The target is a putative phage tail assembly chaperone from Victivallis: MDNHKEITLIAGDKELKFNVGISEYNRYLDEMTMTDKVVPAENFLRRTLADKAQKPLLDELCNAGLTLELAGSVIQEFRPQVTITVKK

The starting binder is a 120-residue nanobody: QVKLQQSGGGLVQPGGSLRLSCAASESIAGFLLVGWYRQAPGNQRELVATISSRGKIEYADSVKGRFTISRDNAKNTVYLQMNNLEPGDTAVYYCNLYIFKPYEGFQDYWGQGTQVTVSS

Predicted complex (target, then binder):
Amino acid sequence: MDNHKEITLIAGDKELKFNVGISEYNRYLDEMTMTDKVVPAENFLRRTLADKAQKPLLDELCNAGLTLELAGSVIQEFRPQVTITVKK
Amino acid sequence: QVKLQQSGGGLVQPGGSLRLSCAASESIAGFLLVGWYRQAPGNQRELVATISSRGKIEYADSVKGRFTISRDNAKNTVYLQMNNLEPGDTAVYYCNLYIFKPYEGFQDYWGQGTQVTVSS
């Protein structure tokens, strides 16, 4: 519960929310293959969708070819954005 | 813009060995998938071997036990060790890198191709 981050995307005039933790992220990474990148992304988005009532909207956007854009946007906000530098 | 530079191909007799290299111009530490494809004349490009970011390795059935994929993150290089080569392995071999880059999204990069010819 405390290891999840809520991520909100704006798609046109609609809002989608996703609850993402490290286990969902790692499962997505494990499901990717060189020949199958879209279905793992769809599964990731469906598993992390915060409001199940929005499933038809998510499906509409995925059917419109936006699956990887949506998954990429969620990952962009989920991944730690810590700049690591070496002090001299 | 990641560039992939391939090397290591050539002509070899059946039963011989070759090691293909694919050097990236940037770090591959953030990669999602790396792998090797091959394409023989008149055929579609086929998957040969892959490594995932979490270390899962898969091989095409036709090369299992003979080919080994590996990587060296310090050198930003992916390798394909090809042993016990057969005439059916003759093809152009391509390396492929699938990576997520912050603010650019998913990126799919291909090497220039390396000819491997197995002939007596």
């Amino acid at each position: 519960m405390d290891n999840h981050k809520e991520i909100t995307l704006i798609a046109g005039d609609k809002e989608l929310k996703f609850n993402v933790g490290i286990s969902e992220y790692n499962r997505y990474l494990d499901e990717m293959t060189m020949t199958d990148k879209v279905v793992p992304a769809e599964n990731f988005l469906r598993r992390t969708l915060a409001d199940k009532a929005q499933k038809p909207l998510l499906d509409e956007l995925c059917n419109a070819g936006l699956t990887l854009e949506l998954a990429g946007s969620v990952i962009q906000e989920f991944r730690p954005q810590v700049t690591i530098t070496v002090k001299k | 813009q990641v560039k992939l530079q391939q090397s290591g191909g050539g002509l070899v007799q059946p039963g011989g060995s070759l090691r293909l290299s694919c050097a990236a111009s940037e770090s591959i530490a953030g990669f999602l998938l790396v792998g090797w494809y091959r394409q023989a004349p008149g055929n579609q490009r086929e998957l040969v071997a892959t490594i995932s970011s979490r270390g899962k390795i898969e091989y095409a059935d036709s090369v299992k036990g003979r080919f080994t994929i590996s990587r060296d993150n310090a050198k930003n290089t992916v390798y394909l060790q090809m042993n016990n080569l057969e005439p059916g392995d003759t093809a152009v071999y391509y390396c492929n890198l699938y990576i997520f880059k912050p603010y650019e999204g998913f990126q799919d990069y291909w090497g220039q191709g390396t000819q491997v010819t197995v002939s007596s």

Numbering runs sequentially along each chain, without an antibody scheme. All structures and outcomes here are computed predictions, not laboratory measurements.

The site combines a loop with neighbouring helices. In the target's loop, Met32 meets binder Leu32 and Leu33, while Met34 lies among binder Leu33, Tyr37, Leu47, Thr50 and Asn96. The target's helical surface from Leu68 to Gln76 receives Phe100, Tyr103 and Phe106 of the binder's CDR3. Salt bridges join binder Arg54 to target Asp30 and binder Asp108 to target Lys37. Each variant is compared with the template, the best design so far.

The first variant changes binder leucine 33 to glycine and valine 34 to methionine, both in CDR1. It is expected to be a much stronger binder and becomes the template. Leucine's packing on the target loop disappears, while binder Lys56 gains a hydrogen bond to the target's Asp30 backbone and binder Glu58 gains one to target Thr35. Binder residue 34 remains peripheral. Removing bulk may let the loop settle against CDR2, although neither substitution is tested alone.

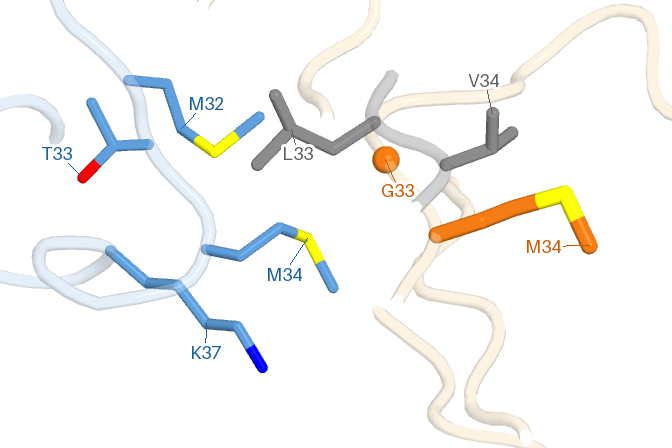
Leucine 33 to glycine and valine 34 to methionine beside target Met32, Thr33 and Met34, with old side chains gray, new ones orange and target residues blue. These views use one predicted model apiece and draw its polar contacts as dashes; a bond that most other predictions lack is treated as absent in the text.

Serine 52 to aspartate, lysine 56 to glutamine and proline 102 to serine together give a much weaker predicted binder, with no reliable placement on the target. Adding an acid to CDR2 and removing the lysine that bonds to target Asp30 may be unfavourable near that acidic residue.

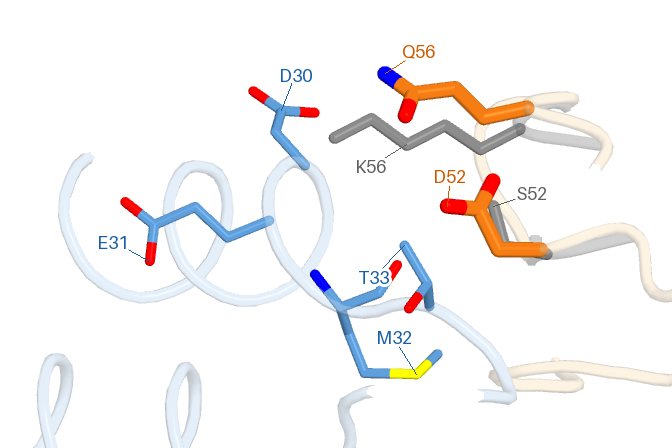
Lysine 56 to glutamine and serine 52 to aspartate, laid onto the template's pose near target Asp30 through Thr33.

With leucine 32 changed to glutamine, the nanobody is expected to bind far more weakly. Its position becomes uncertain. In the template, this CDR1 leucine rests against target Met32, a nonpolar pairing that an amide probably cannot replace.

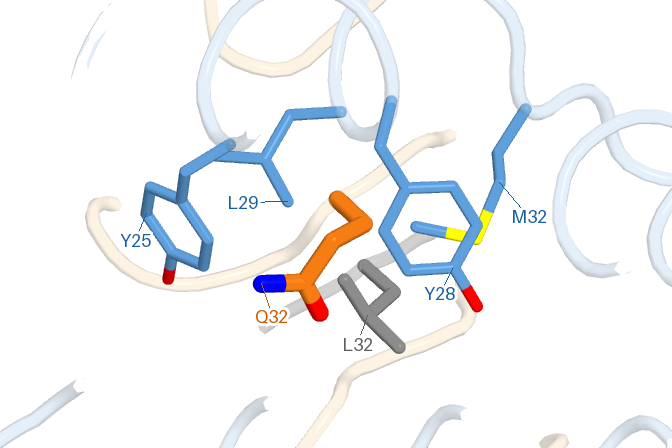
Leucine 32 to glutamine near target Tyr25, Tyr28, Leu29 and Met32.

Glycine 33 to isoleucine, paired with lysine 101 to glutamine, is expected to make a weaker binder. Isoleucine restores contact with target Met32, Thr33 and Met34, but binder Glu58 loses target Thr35 and binder Tyr98 loses target Met34. Binder residue 101 has little contact in either form, so bulk at 33 is the likelier cause.

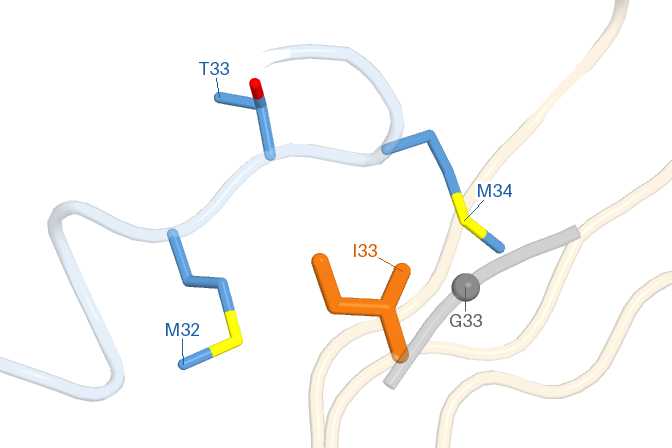
Glycine 33 to isoleucine beside target Met32, Thr33 and Met34.

The next variant takes binder methionine 34 to valine and aspartate 108 to glutamine. Predicted binding is much weaker, and no dependable complex emerges. Neutral glutamine cannot keep the CDR3 salt bridge to target Lys37, though the return to valine may also contribute.

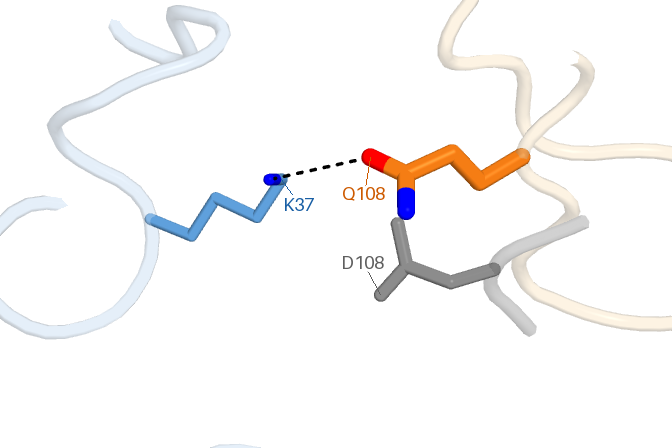
Aspartate 108 to glutamine opposite target Lys37.

Changing glycine 33 to aspartate and proline 102 to threonine is expected to weaken binding greatly. The arrangement is unresolved, but the template suggests that aspartate would crowd a charge against target Met34. Replacing the proline, which only grazes target Gln76, could also alter the shape of CDR3.

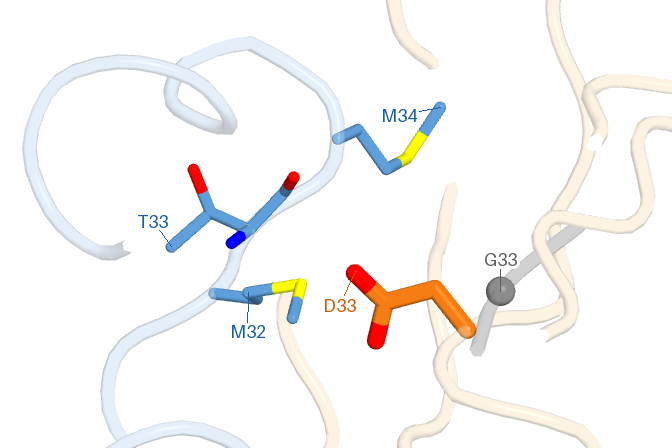
Glycine 33 to aspartate beside target Met32, Thr33 and Met34.

Asparagine 96 to aspartate leaves expected binding about the same, and the template stands. Both side chains, at the base of CDR3, merely brush target Met34. The aspartate also approaches target Lys37 but forms no salt bridge, which may explain the indifference.

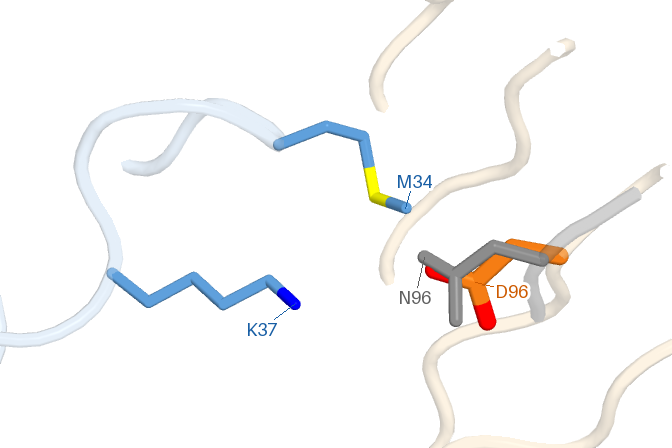
Asparagine 96 to aspartate near target Met34 and Lys37.

Serine 52 to arginine yields a weaker predicted binder. Where serine scarcely reaches target Met32, arginine lies against it and hydrogen-bonds to the backbones of target Asp30 and Met32. However, binder Lys56 and Glu58 lose their bonds to the target. The longer side chain appears to compete with its CDR2 neighbours.

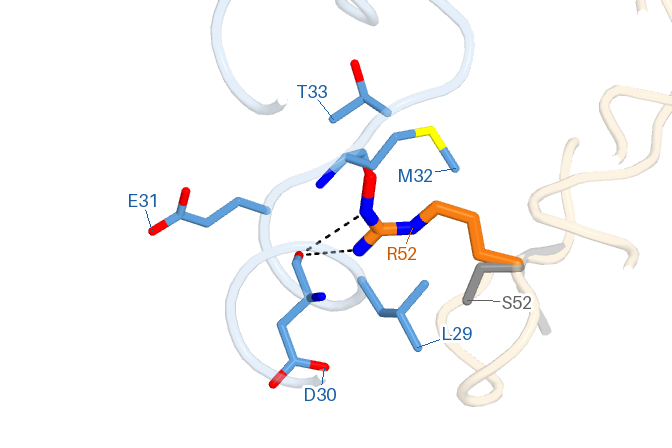
Serine 52 to arginine near target Leu29 through Thr33, with the template laid onto the variant's pose.

When tyrosine 98 is changed to leucine, a much weaker binder is expected, and its orientation cannot be assigned. This CDR3 tyrosine spans target Met34 and Lys37. Leucine is hydrophobic but probably lacks the reach and flat surface to cover both.

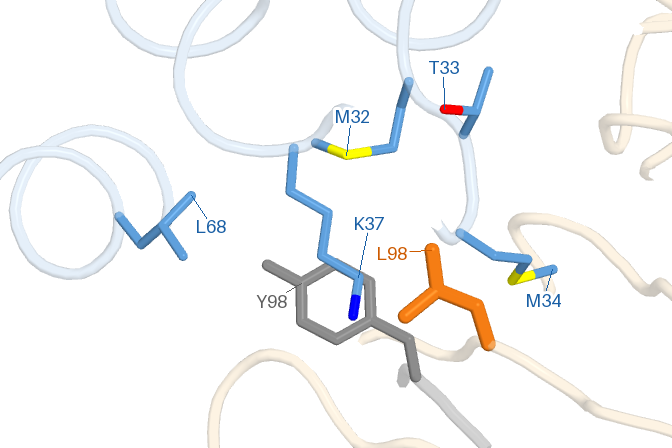
Tyrosine 98 to leucine near target Met32, Met34, Lys37 and Leu68.

Tyrosine 98 to arginine with phenylalanine 100 to histidine is predicted to bind far more weakly, without a settled geometry. Arginine would bring positive charge near target Lys37, and histidine would put a more polar ring against target Gly72 and Ile75. Either could be responsible.

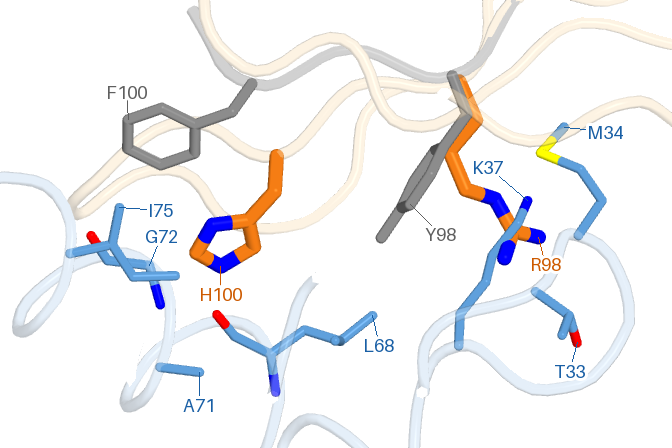
Tyrosine 98 to arginine and phenylalanine 100 to histidine, laid onto the template's pose near target Met34, Lys37, Gly72 and Ile75.

Arginine 54 to valine is expected to give a weaker binder. Valine preserves this CDR2 position's contact with target Leu29 but loses the hydrogen bond to target Asn26 and the salt bridge to Asp30. Nonpolar contact alone seems unable to replace arginine's charged tip.

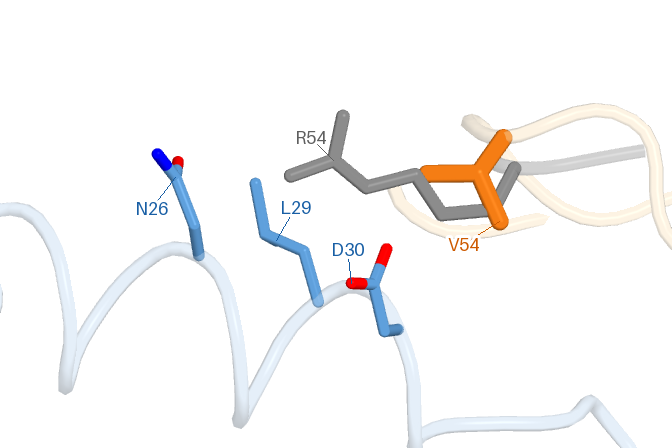
Arginine 54 to valine beside target Asn26, Leu29 and Asp30.

For threonine 50 to asparagine, the prediction is much weaker binding. Both CDR2 residues touch target Met34, but binder Glu58 leaves target Thr35 and bonds to the target's Met34 backbone instead. An amide may suit the methionine less than threonine's methyl group does, though the contacts do not fully explain so large a loss.

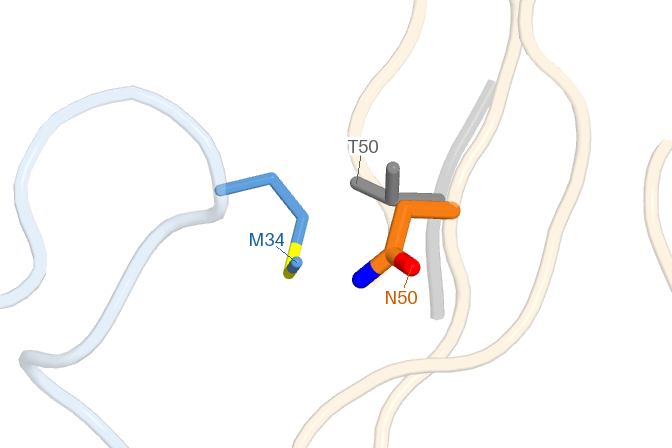
Threonine 50 to asparagine beside target Met34, with the template laid onto the variant's pose.

A variant combining lysine 56 to leucine and phenylalanine 100 to tryptophan is expected to be a far weaker binder. It cannot be placed with confidence. Leucine's side chain cannot hydrogen-bond to the target's Asp30 backbone, and tryptophan may be too large for the helical surface at target Gly72.

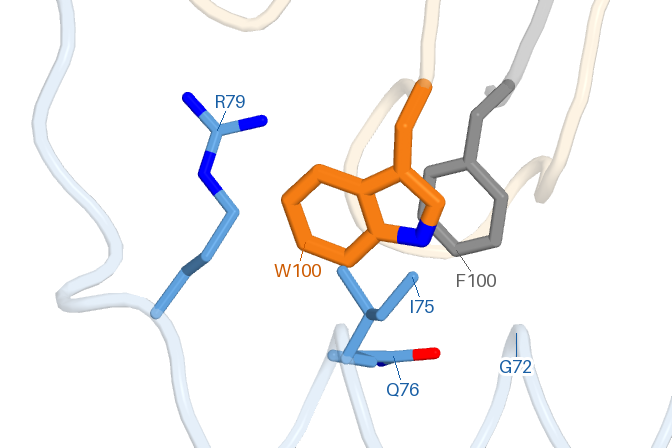
Phenylalanine 100 to tryptophan near target Gly72, Ile75, Gln76 and Arg79.

Threonine 50 to phenylalanine, arginine 54 to phenylalanine and tyrosine 98 to isoleucine sharply weaken predicted binding and leave no well-defined complex. Together they remove the salt bridge to target Asp30 and reshape two contacts with target Met34. Their separate costs are unknown.

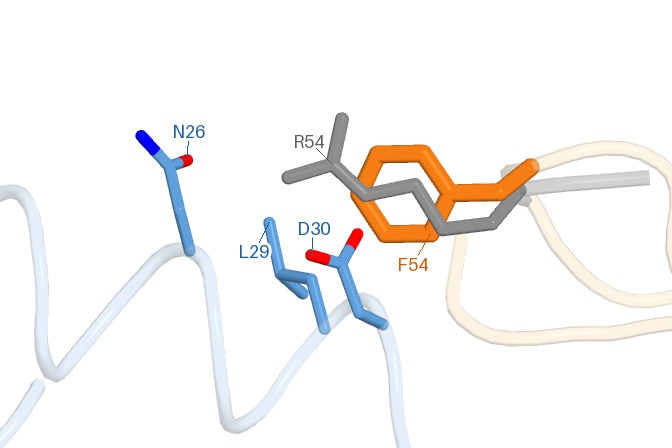
Arginine 54 to phenylalanine, laid onto the template's pose beside target Asn26, Leu29 and Asp30.

Phenylalanine 100 to valine is expected to make a stronger binder, and this variant becomes the template. Valine keeps contact with target Ile75 and Gln76 while giving up Gly72 and Arg79, and binder Phe106 now reaches target Ile75. A smaller hydrophobic side chain may let CDR3 fit the helix more closely.

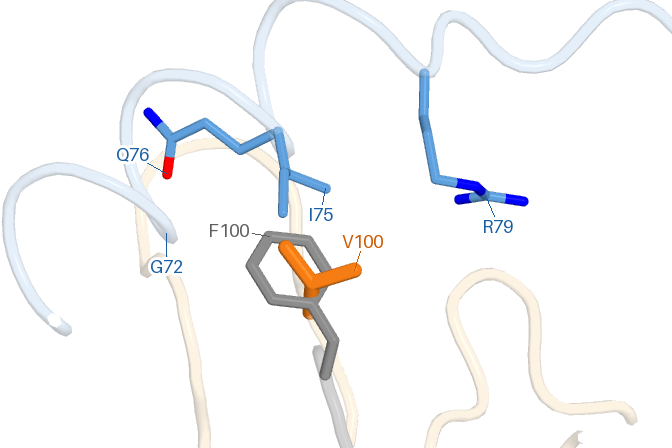
Phenylalanine 100 to valine near target Gly72, Ile75, Gln76 and Arg79.

With asparagine 96 to aspartate, isoleucine 99 to threonine and tyrosine 103 to glycine, a stronger binder is expected, and all three are kept. Binder Gly103 retains the backbone hydrogen bond to target Gln76, while binder Asp96 and Thr99 make only glancing contact. Target Arg79 gains a hydrogen bond with the backbone of binder Gly30 and packing from binder Val100. CDR3 may be adjusting its shape, but no single substitution can take the credit.

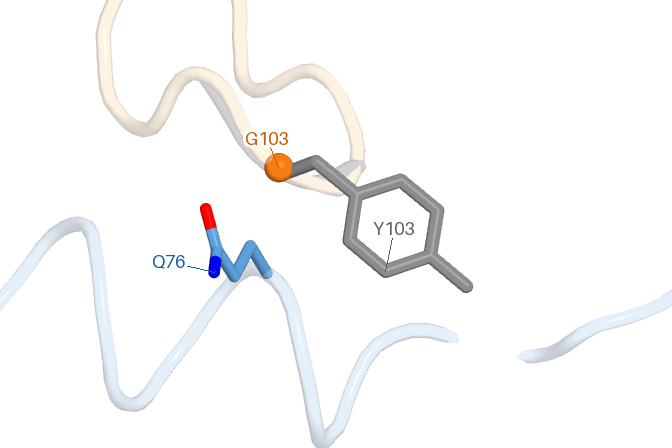
Tyrosine 103 to glycine beside target Gln76.

This variant is the best overall and is expected to be a much stronger binder than the starting nanobody. It carries Gly33, Met34, Asp96, Thr99, Val100 and Gly103: QVKLQQSGGGLVQPGGSLRLSCAASESIAGFLGMGWYRQAPGNQRELVATISSRGKIEYADSVKGRFTISRDNAKNTVYLQMNNLEPGDTAVYYCDLYTVKPGEGFQDYWGQGTQVTVSS

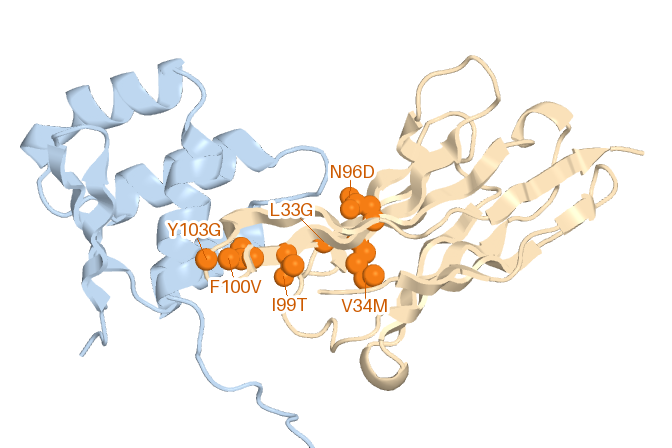
The final complex, with the target pale blue, the binder pale orange and side chains that differ from the start as orange spheres.

Around the target's two loop methionines, the predictions favor nonpolar contact from binder Leu32 and Thr50, an aromatic ring at 98 and glycine at 33. Polar partners border this patch: binder Arg54 for target Asn26 and Asp30, binder Lys56 for the Asp30 backbone, binder Glu58 for target Thr35, and binder Asp108 for target Lys37. Along the target helix bearing Ile75, they favor a compact hydrophobic residue at binder position 100 beside the ring of Phe106. There the binder's backbone supplies the hydrogen bonds, from residues 103 to 105 to target Gln76 and from 30 and 100 to target Arg79.

The predictions disfavor amides at binder positions 32 and 50, loss of the ring at 98 or the arginine at 54, and added bulk at 52 and probably 33. At those last two positions, a larger side chain makes more contacts of its own while its neighbours lose theirs.